# Reading the interface between a nanobody and a Caudoviricetes endonuclease

Target endonuclease: MFSDSKSEQLPTWPECKDKPTSLPNCNEMMHGKLLFKPEPVSYVVEHKYNPDFLLMAPEGKLLVEVKGYFQESSEAAKYIWVRKSLPEGEELVFVFERPQTEFHWLKKRKDGTRQTMAEWADKNEFRWFTLESFKEQYFVAKE

Starting nanobody: DVQLVESGGGLVQPGGSLRLSCAASESDISDFAIAWYRQGPGEQRELVAVIMTGGRTIYADSVKGRFTISRDNAKNMVYLLMSNLRPEDTAVYYCNRQGSTPWGQGTQVTVSS

Folding the sequences together gives this model.
């Protein structure tokens, strides 16, 4: 890093980035007890999610979300993060009231359509059902 | 709706293997999650396996470790490799877009000595 054309031969520092040409190089700032624009640190915020239903199925524990529509893109992104946080053996699935509903905030594709809720789920590898298909698969009398 | 045809069923001895095929003719299956189901005599149709658009798989507990679902998008095909077959695996096997109807004719698998 300190072979940068604006640096003098001072003791090297691990990271000196984005220095303006009129300021001292970051080695000089370090001697002044300050590091300009240090590396970022990560932090975590915990969120809780309550599914609409919980179902114990032959393939494992299903968190079931019944949705008519996503109000905005941030809601769709939430479910991707929920899935990433689930332990092995648990799965988030959707029951869509109207799976062919298009997302209003998206631009139209070349064929004049927008991505639908079903297409979003397929692309993001969520299982989804209609109310009818969900009932047929899990709630038909078994005994 | 996706048009799918099952094939590859037959009679096999316990412990044997069989590969089922699911061929699509009208739609590109790369856009859909495809599932295998089975229905034994007098039984309800049950999920066996799902393969998602990106290749992630889901299995019913009864077949985990014995069955493998796979897809070949270039050939527009989905496969179910069944290994270590047991008599209780005897059923008509169906493939379909996950969460969709209608059902095809299926392909019969019979596991018997």
């Amino acid at each position: 890093m300190f072979s940068d054309s604006k640096s003098e031969q001072l003791p090297t520092w691990p990271e000196c980035k984005d220095k303006p040409t009129s300021l001292p190089n970051c080695n000089e700032m370090m001697h002044g007890k300050l590091l300009f624009k240090p590396e970022p640190v990560s932090y975590v915020v915990e969120h809780k999610y309550n599914p609409d239903f919980l179902l114990m199925a032959p393939e494992g524990k299903l968190l079931v979300e019944v949705k008519g529509y996503f109000q905005e893109s941030s809601e769709a992104a939430k479910y991707i993060w929920v899935r990433k946080s689930l332990p092995e053996g648990e799965e988030l699935v959707f029951v869509f009231e109207r799976p062919q509903t298009e997302f209003h905030w998206l631009k139209k594709r070349k064929d004049g359509t927008r991505q639908t809720m079903a297409e979003w789920a397929d692309k993001n590898e969520f299982r989804w059902f209609t109310l009818e298909s969900f009932k047929e698969q899990y709630f038909v009398a078994k005994e | 709706d996706v048009q799918l045809v099952e094939s590859g069923g037959g009679l096999v001895q316990p412990g044997g293997s069989l590969r089922l095929s699911c061929a699509a003719s009208e739609s590109d299956i790369s856009d859909f999650a495809i599932a295998w189901y089975r229905q034994g005599p007098g039984e309800q149709r049950e999920l066996v396996a799902v393969i998602m658009t990106g290749g992630r798989t889901i299995y019913a507990d009864s077949v985990k470790g014995r069955f493998t679902i796979s897809r070949d998008n270039a050939k527009n095909m989905v496969y179910l490799l069944m290994s270590n077959l047991r008599p209780e695996d005897t059923a008509v096997y169906y493939c379909n877009r996950q969460g969709s109807t209608p059902w095809g004719q299926g392909t019969q698998v019979t596991v018997s000595s």

Residues are numbered sequentially along each chain, not by an antibody scheme. The site centers on target loop residues E125 to T130, flanked by helices bearing D122, S133, E136 and Q137, with P58, E59, R83, E91 and V140 also taking part.

All structures and effects here are computed, and none is measured by experiment. Each mutant is made from, and compared with, the best nanobody so far, called the incumbent.

## Around target R127 and D122

What does I58D do in CDR2? It is predicted to be strongly deleterious. Binder I58 rests against target E59 and R127, and the mutant cannot be docked with confidence. Aspartate probably gives up useful nonpolar surface while bringing a negative charge near target E59.

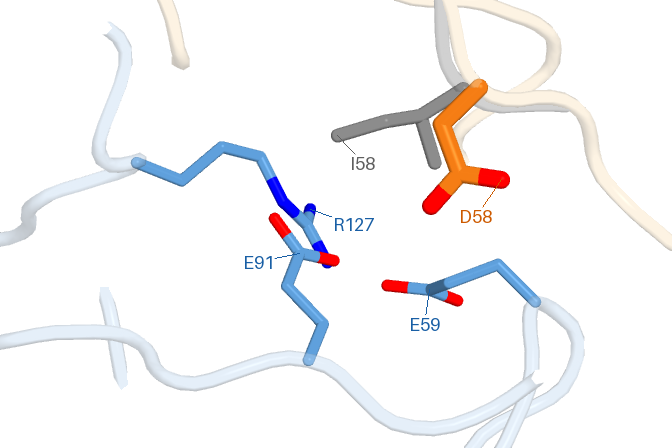
I58D laid onto the incumbent's pose near target E59, E91 and R127, with the old side chain gray, the new one orange and the target blue. The close-ups each come from a single predicted structure, whose polar contacts are dashed; the text goes by what most predictions agree on, which may be fewer bonds.

How does V50T + Q98N fare? The pair is predicted to be highly deleterious, with no reliable binding pose. In the incumbent, binder V50 in CDR2 leans on target R127, while Q98 in CDR3 lies against target R127 and F129 and hydrogen-bonds to the W128 backbone. Added polarity at 50 or shorter reach at 98 could be responsible.

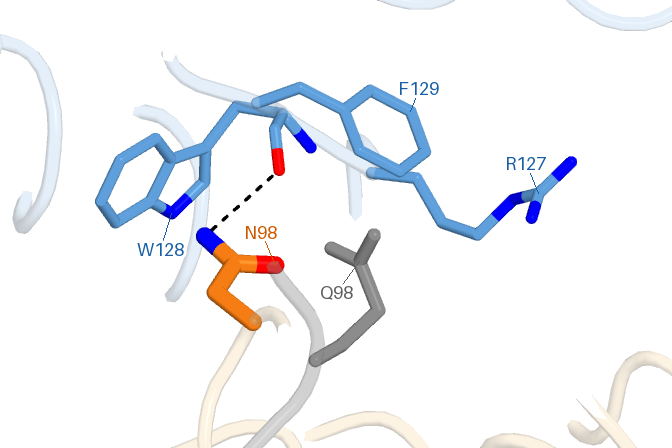
Q98N with target R127, W128 and F129.

What follows from A33D in CDR1? A large deleterious effect is predicted. Binder A33 only grazes target D122, yet the mutant has no convincing pose. A larger, negative side chain plausibly crowds and repels that aspartate.

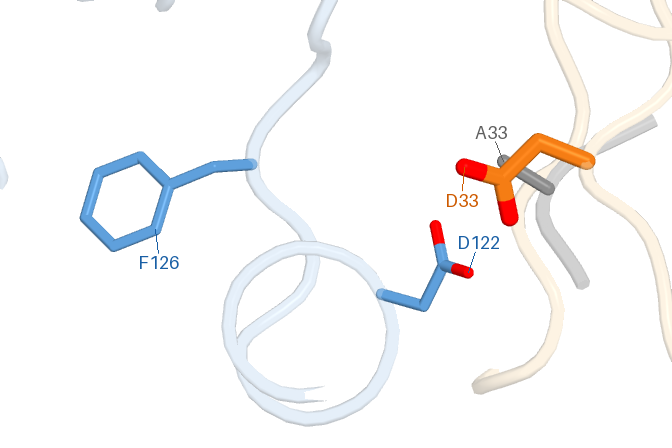
A33D with target D122 and F126.

Does T53N in CDR2 make a difference? It is predicted to be neutral. Asparagine keeps the hydrogen bond to the target D122 backbone, though threonine's packing there disappears, as does binder Q98's bond to target W128. The retained bond may be enough at this position.

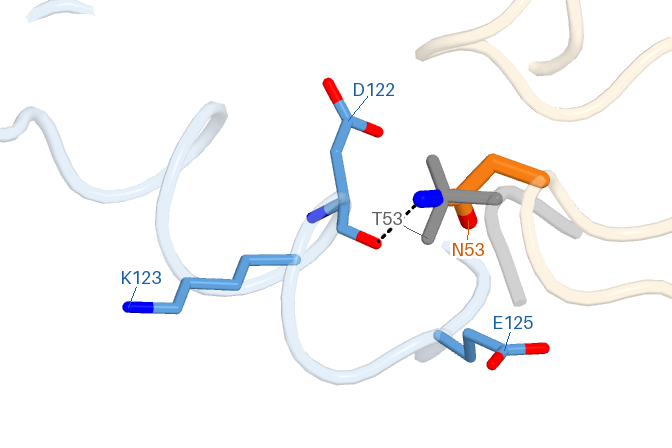
T53N with target D122, K123 and E125.

## CDR3 and the target's R127 to Q137 stretch

What is the effect of Q98E? This mutation is predicted to be beneficial, and the mutant becomes the incumbent. Glutamate keeps the packing against target R127 and F129, and trades the W128 backbone bond for a salt bridge to R127 and a hydrogen bond to Q137. Binder V50 loses its packing on target R127. The likely advantage is a complementary charge delivered at glutamine's length.

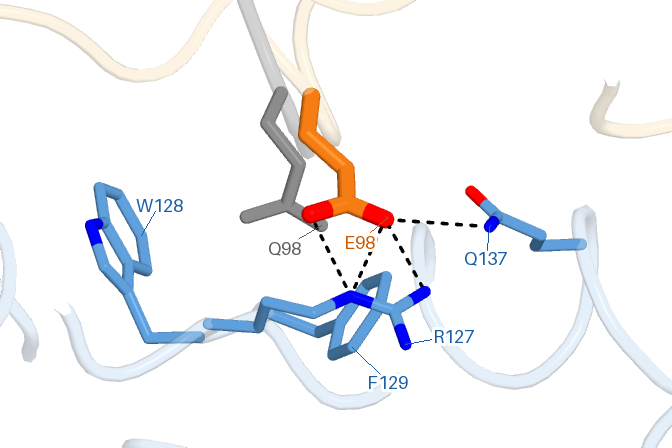
Q98E with target R127, W128, F129 and Q137.

What about Y59V + E98D? The prediction is strongly deleterious, and no trustworthy pose emerges. Binder Y59 in CDR2 only brushes target E59, whereas binder E98 engages target R127, F129 and Q137. Aspartate keeps the charge but is one carbon shorter, so lost reach is a reasonable suspect, although Y59V may contribute.

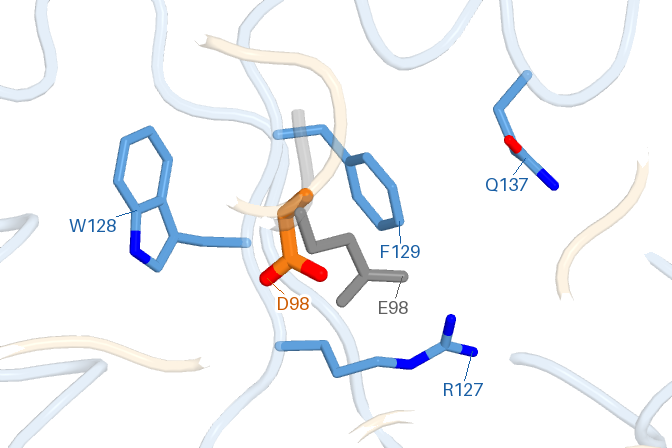
E98D with target R127, W128, F129 and Q137.

How does E98N compare? It is predicted to be markedly deleterious. Asparagine settles against target W128 and abandons R127, F129 and Q137. In CDR2, binder R56 loses a backbone hydrogen bond to target E125, and I58 loses packing on target E91. A new bond from binder Q44 to the target V140 backbone and restored binder V50 packing do not compensate. Every mutant with a shorter residue at 98 has fared badly, suggesting that length matters.

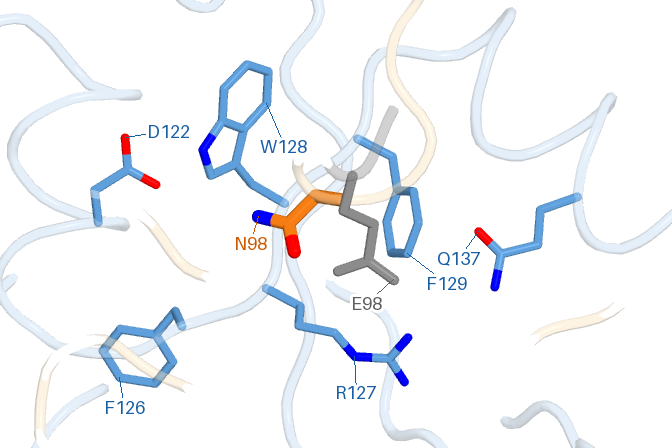
E98N with target R127, W128, F129 and Q137.

What happens with G99H in CDR3? A beneficial effect is predicted, making this mutant the incumbent. Glycine scarcely meets target S133, but histidine lies against target W128 and F129 and hydrogen-bonds to the W128 backbone. Binder E98 gains a backbone bond to target S133, while binder R56 loses one to target E125. A side chain at 99 appears to use aromatic surface that glycine leaves uncovered.

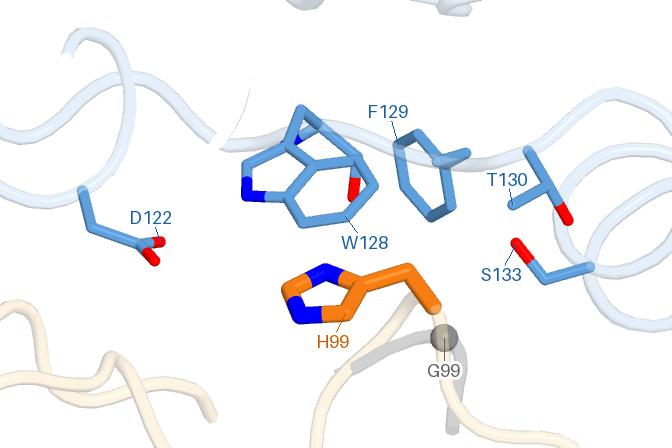
G99H with target W128, F129 and S133.

## CDR2 and its neighbors along the acidic edge

What does Y59M change? It is predicted to be neutral. Methionine, like tyrosine, makes only glancing contact with target E59. The ring thus seems dispensable, though this does not show that valine was harmless in the earlier pair.

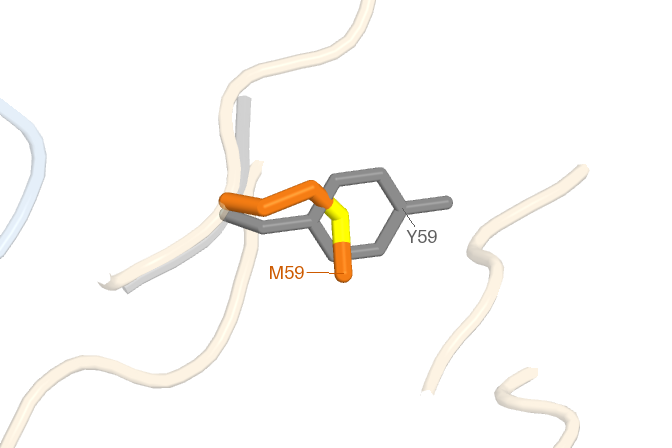
Y59M, with no target residue close enough to be drawn.

How does G54E in CDR2 turn out? The predicted effect is neutral. The binder backbone still hydrogen-bonds to target E125, and the new side chain packs against that residue. This gain may be offset by the adjacent negative charges and by binder T53 losing its bond to target D122.

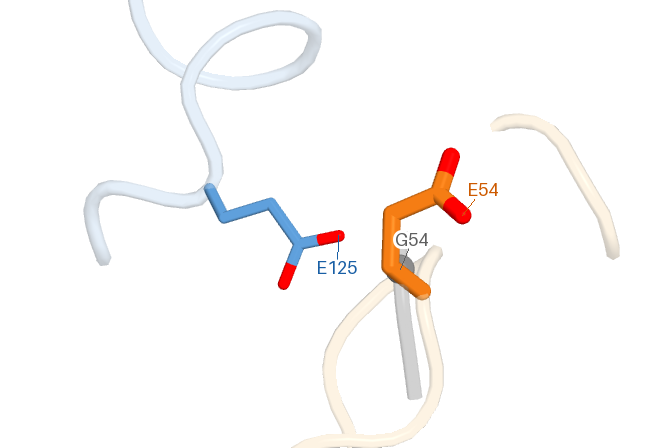
G54E with target E125.

What comes of Y59D + H99F? Together they are predicted to be severely deleterious, leaving no confident model of the complex. Phenylalanine cannot reproduce histidine's side-chain hydrogen bonding at the target W128 backbone, and binder D59 puts an acid near target E59. Either could matter, and the pair does not separate them.

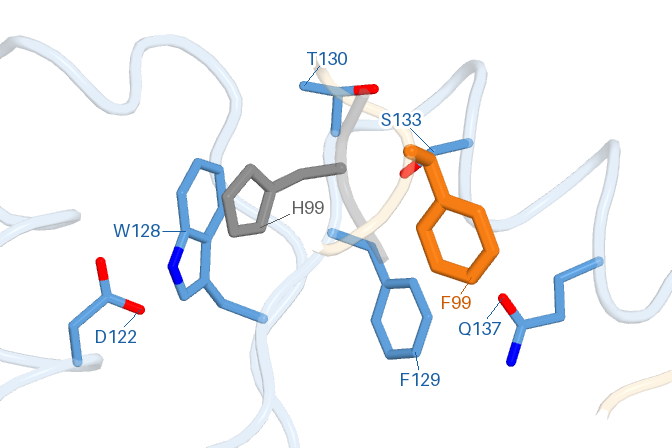
H99F laid onto the incumbent's pose near target W128, F129 and S133.

Where does A33V + R56K stand? It is predicted to be strongly deleterious. Binder R56, despite lying near the positive target R83, forms a salt bridge with target E91 and a hydrogen bond to the E125 backbone. Lysine keeps neither and merely skims E125. Binder V33 hardly contacts target D122, and binder H99 slips off target F129. Arginine's longer, branched head may be needed to span its partners, but A33V could share the blame.

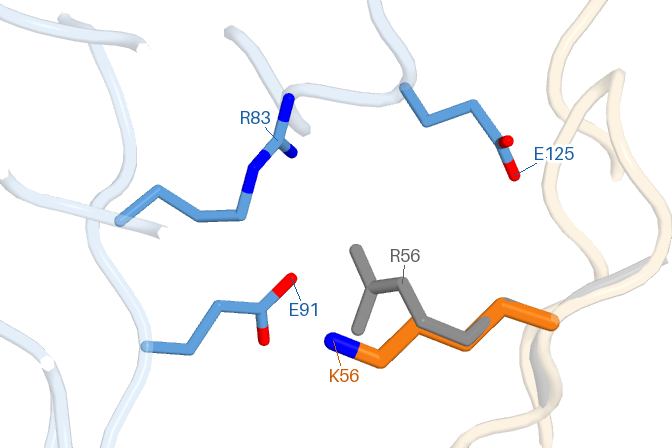
R56K with target R83, E91 and E125.

Does G55S in CDR2 matter? The mutation is predicted to be neutral. Both glycine and serine sit at the fringe of target E125, so there is probably room for a small side chain. Binder W103 loses its hydrogen bond to target E136 at no evident cost.

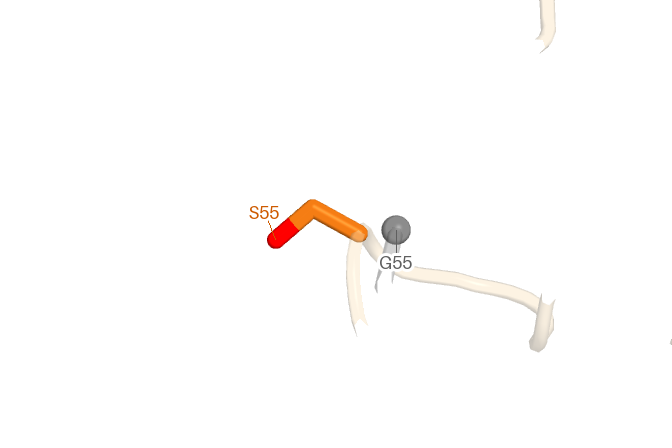
G55S, with no target residue close enough to be drawn.

## Around target D122 and W128

What does R97A do in CDR3? A strongly deleterious outcome is predicted. Binder R97 forms a salt bridge with target D122, and with alanine there the nanobody finds no dependable pose. This charge pair likely anchors the loop.

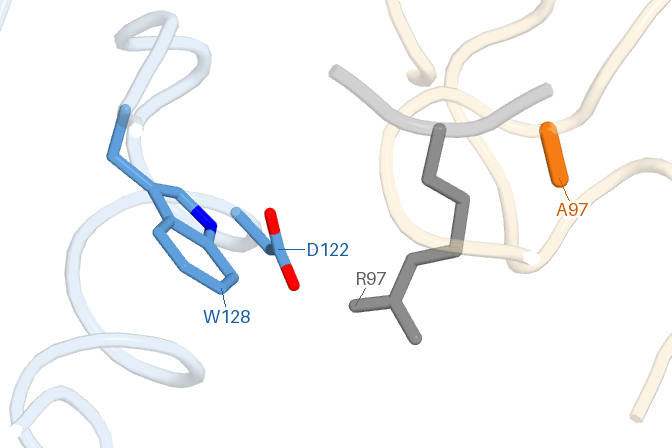
R97A with target D122 and W128.

How does R56S + R97K perform? This mutant is predicted to be highly deleterious. Binder S56 hydrogen-bonds to target E125 but cannot replace the salt bridge to E91, and binder K97 makes no lasting target contact despite its charge. Binder H99 loses its bond to target W128 and its packing on F129, and binder W103 releases target E136, while binder E98 gains packing on target R127. Arginine's shape seems to matter as well as its charge, although the two substitutions cannot be weighed separately.

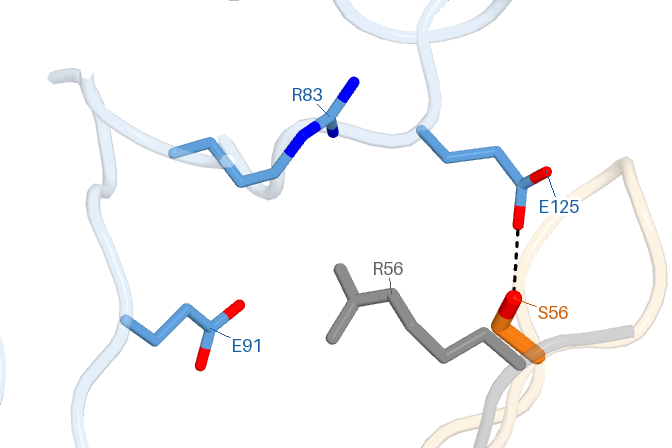
R56S with target R83, E91 and E125.

What results from D31V + H99T? The combination is predicted to be beneficial and becomes the incumbent. In CDR1, valine is as marginal to target D122 as aspartate was. Binder T99 still packs against target W128 but lacks histidine's hydrogen bond and F129 contact. The contacts therefore do not explain the gain. Removing an acid near target D122 may help, as may a compact residue at 99, but neither is tested alone.

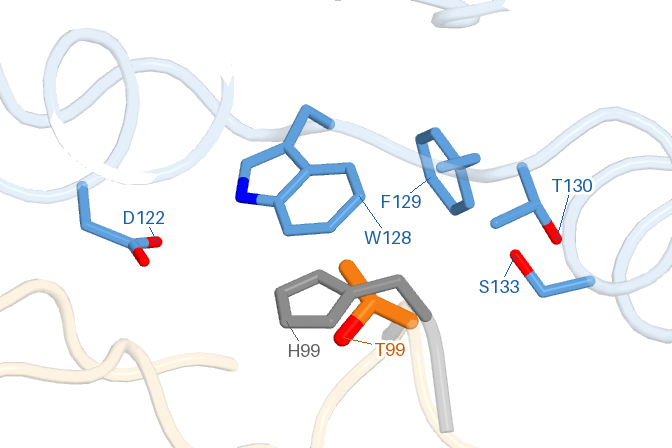
H99T with target W128, F129 and S133.

## What the target wants

The best design overall carries D31V + Q98E + G99T relative to the start. It is predicted to be far better, with a confidently modelled interface.

Its sequence: DVQLVESGGGLVQPGGSLRLSCAASESDISVFAIAWYRQGPGEQRELVAVIMTGGRTIYADSVKGRFTISRDNAKNMVYLLMSNLRPEDTAVYYCNRETSTPWGQGTQVTVSS

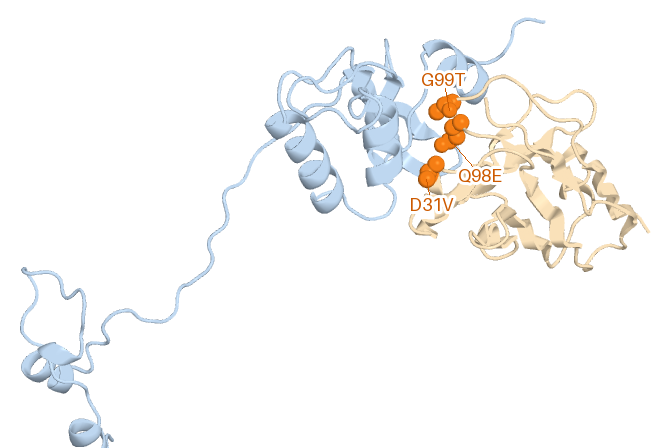
The whole final complex, with the target pale blue, the binder pale orange and side chains that differ from the start as orange spheres.

The predictions favor long, charged binder side chains at three positions: R97 facing target D122, E98 reaching target R127, F129 and Q137, and R56 linking target E91 to the E125 backbone. They also favor a nonpolar I58 against target E59 and R127, and a residue at 99 that covers target W128, such as histidine or, alongside V31, threonine.

In the modelled complex, binder M52 covers target E125 to R127, and framework residues Y37, R45 and W103 engage target Q137 and E136, but these go untested. Binder positions 53, 54, 55 and 59 each tolerate the single substitution tried.

The predictions argue against aspartate at binder positions 33 and 58, shortening residue 98, and removing the R97 side chain. Lysine in place of either arginine, and phenylalanine at 99, also look risky, though that evidence comes only from double mutants.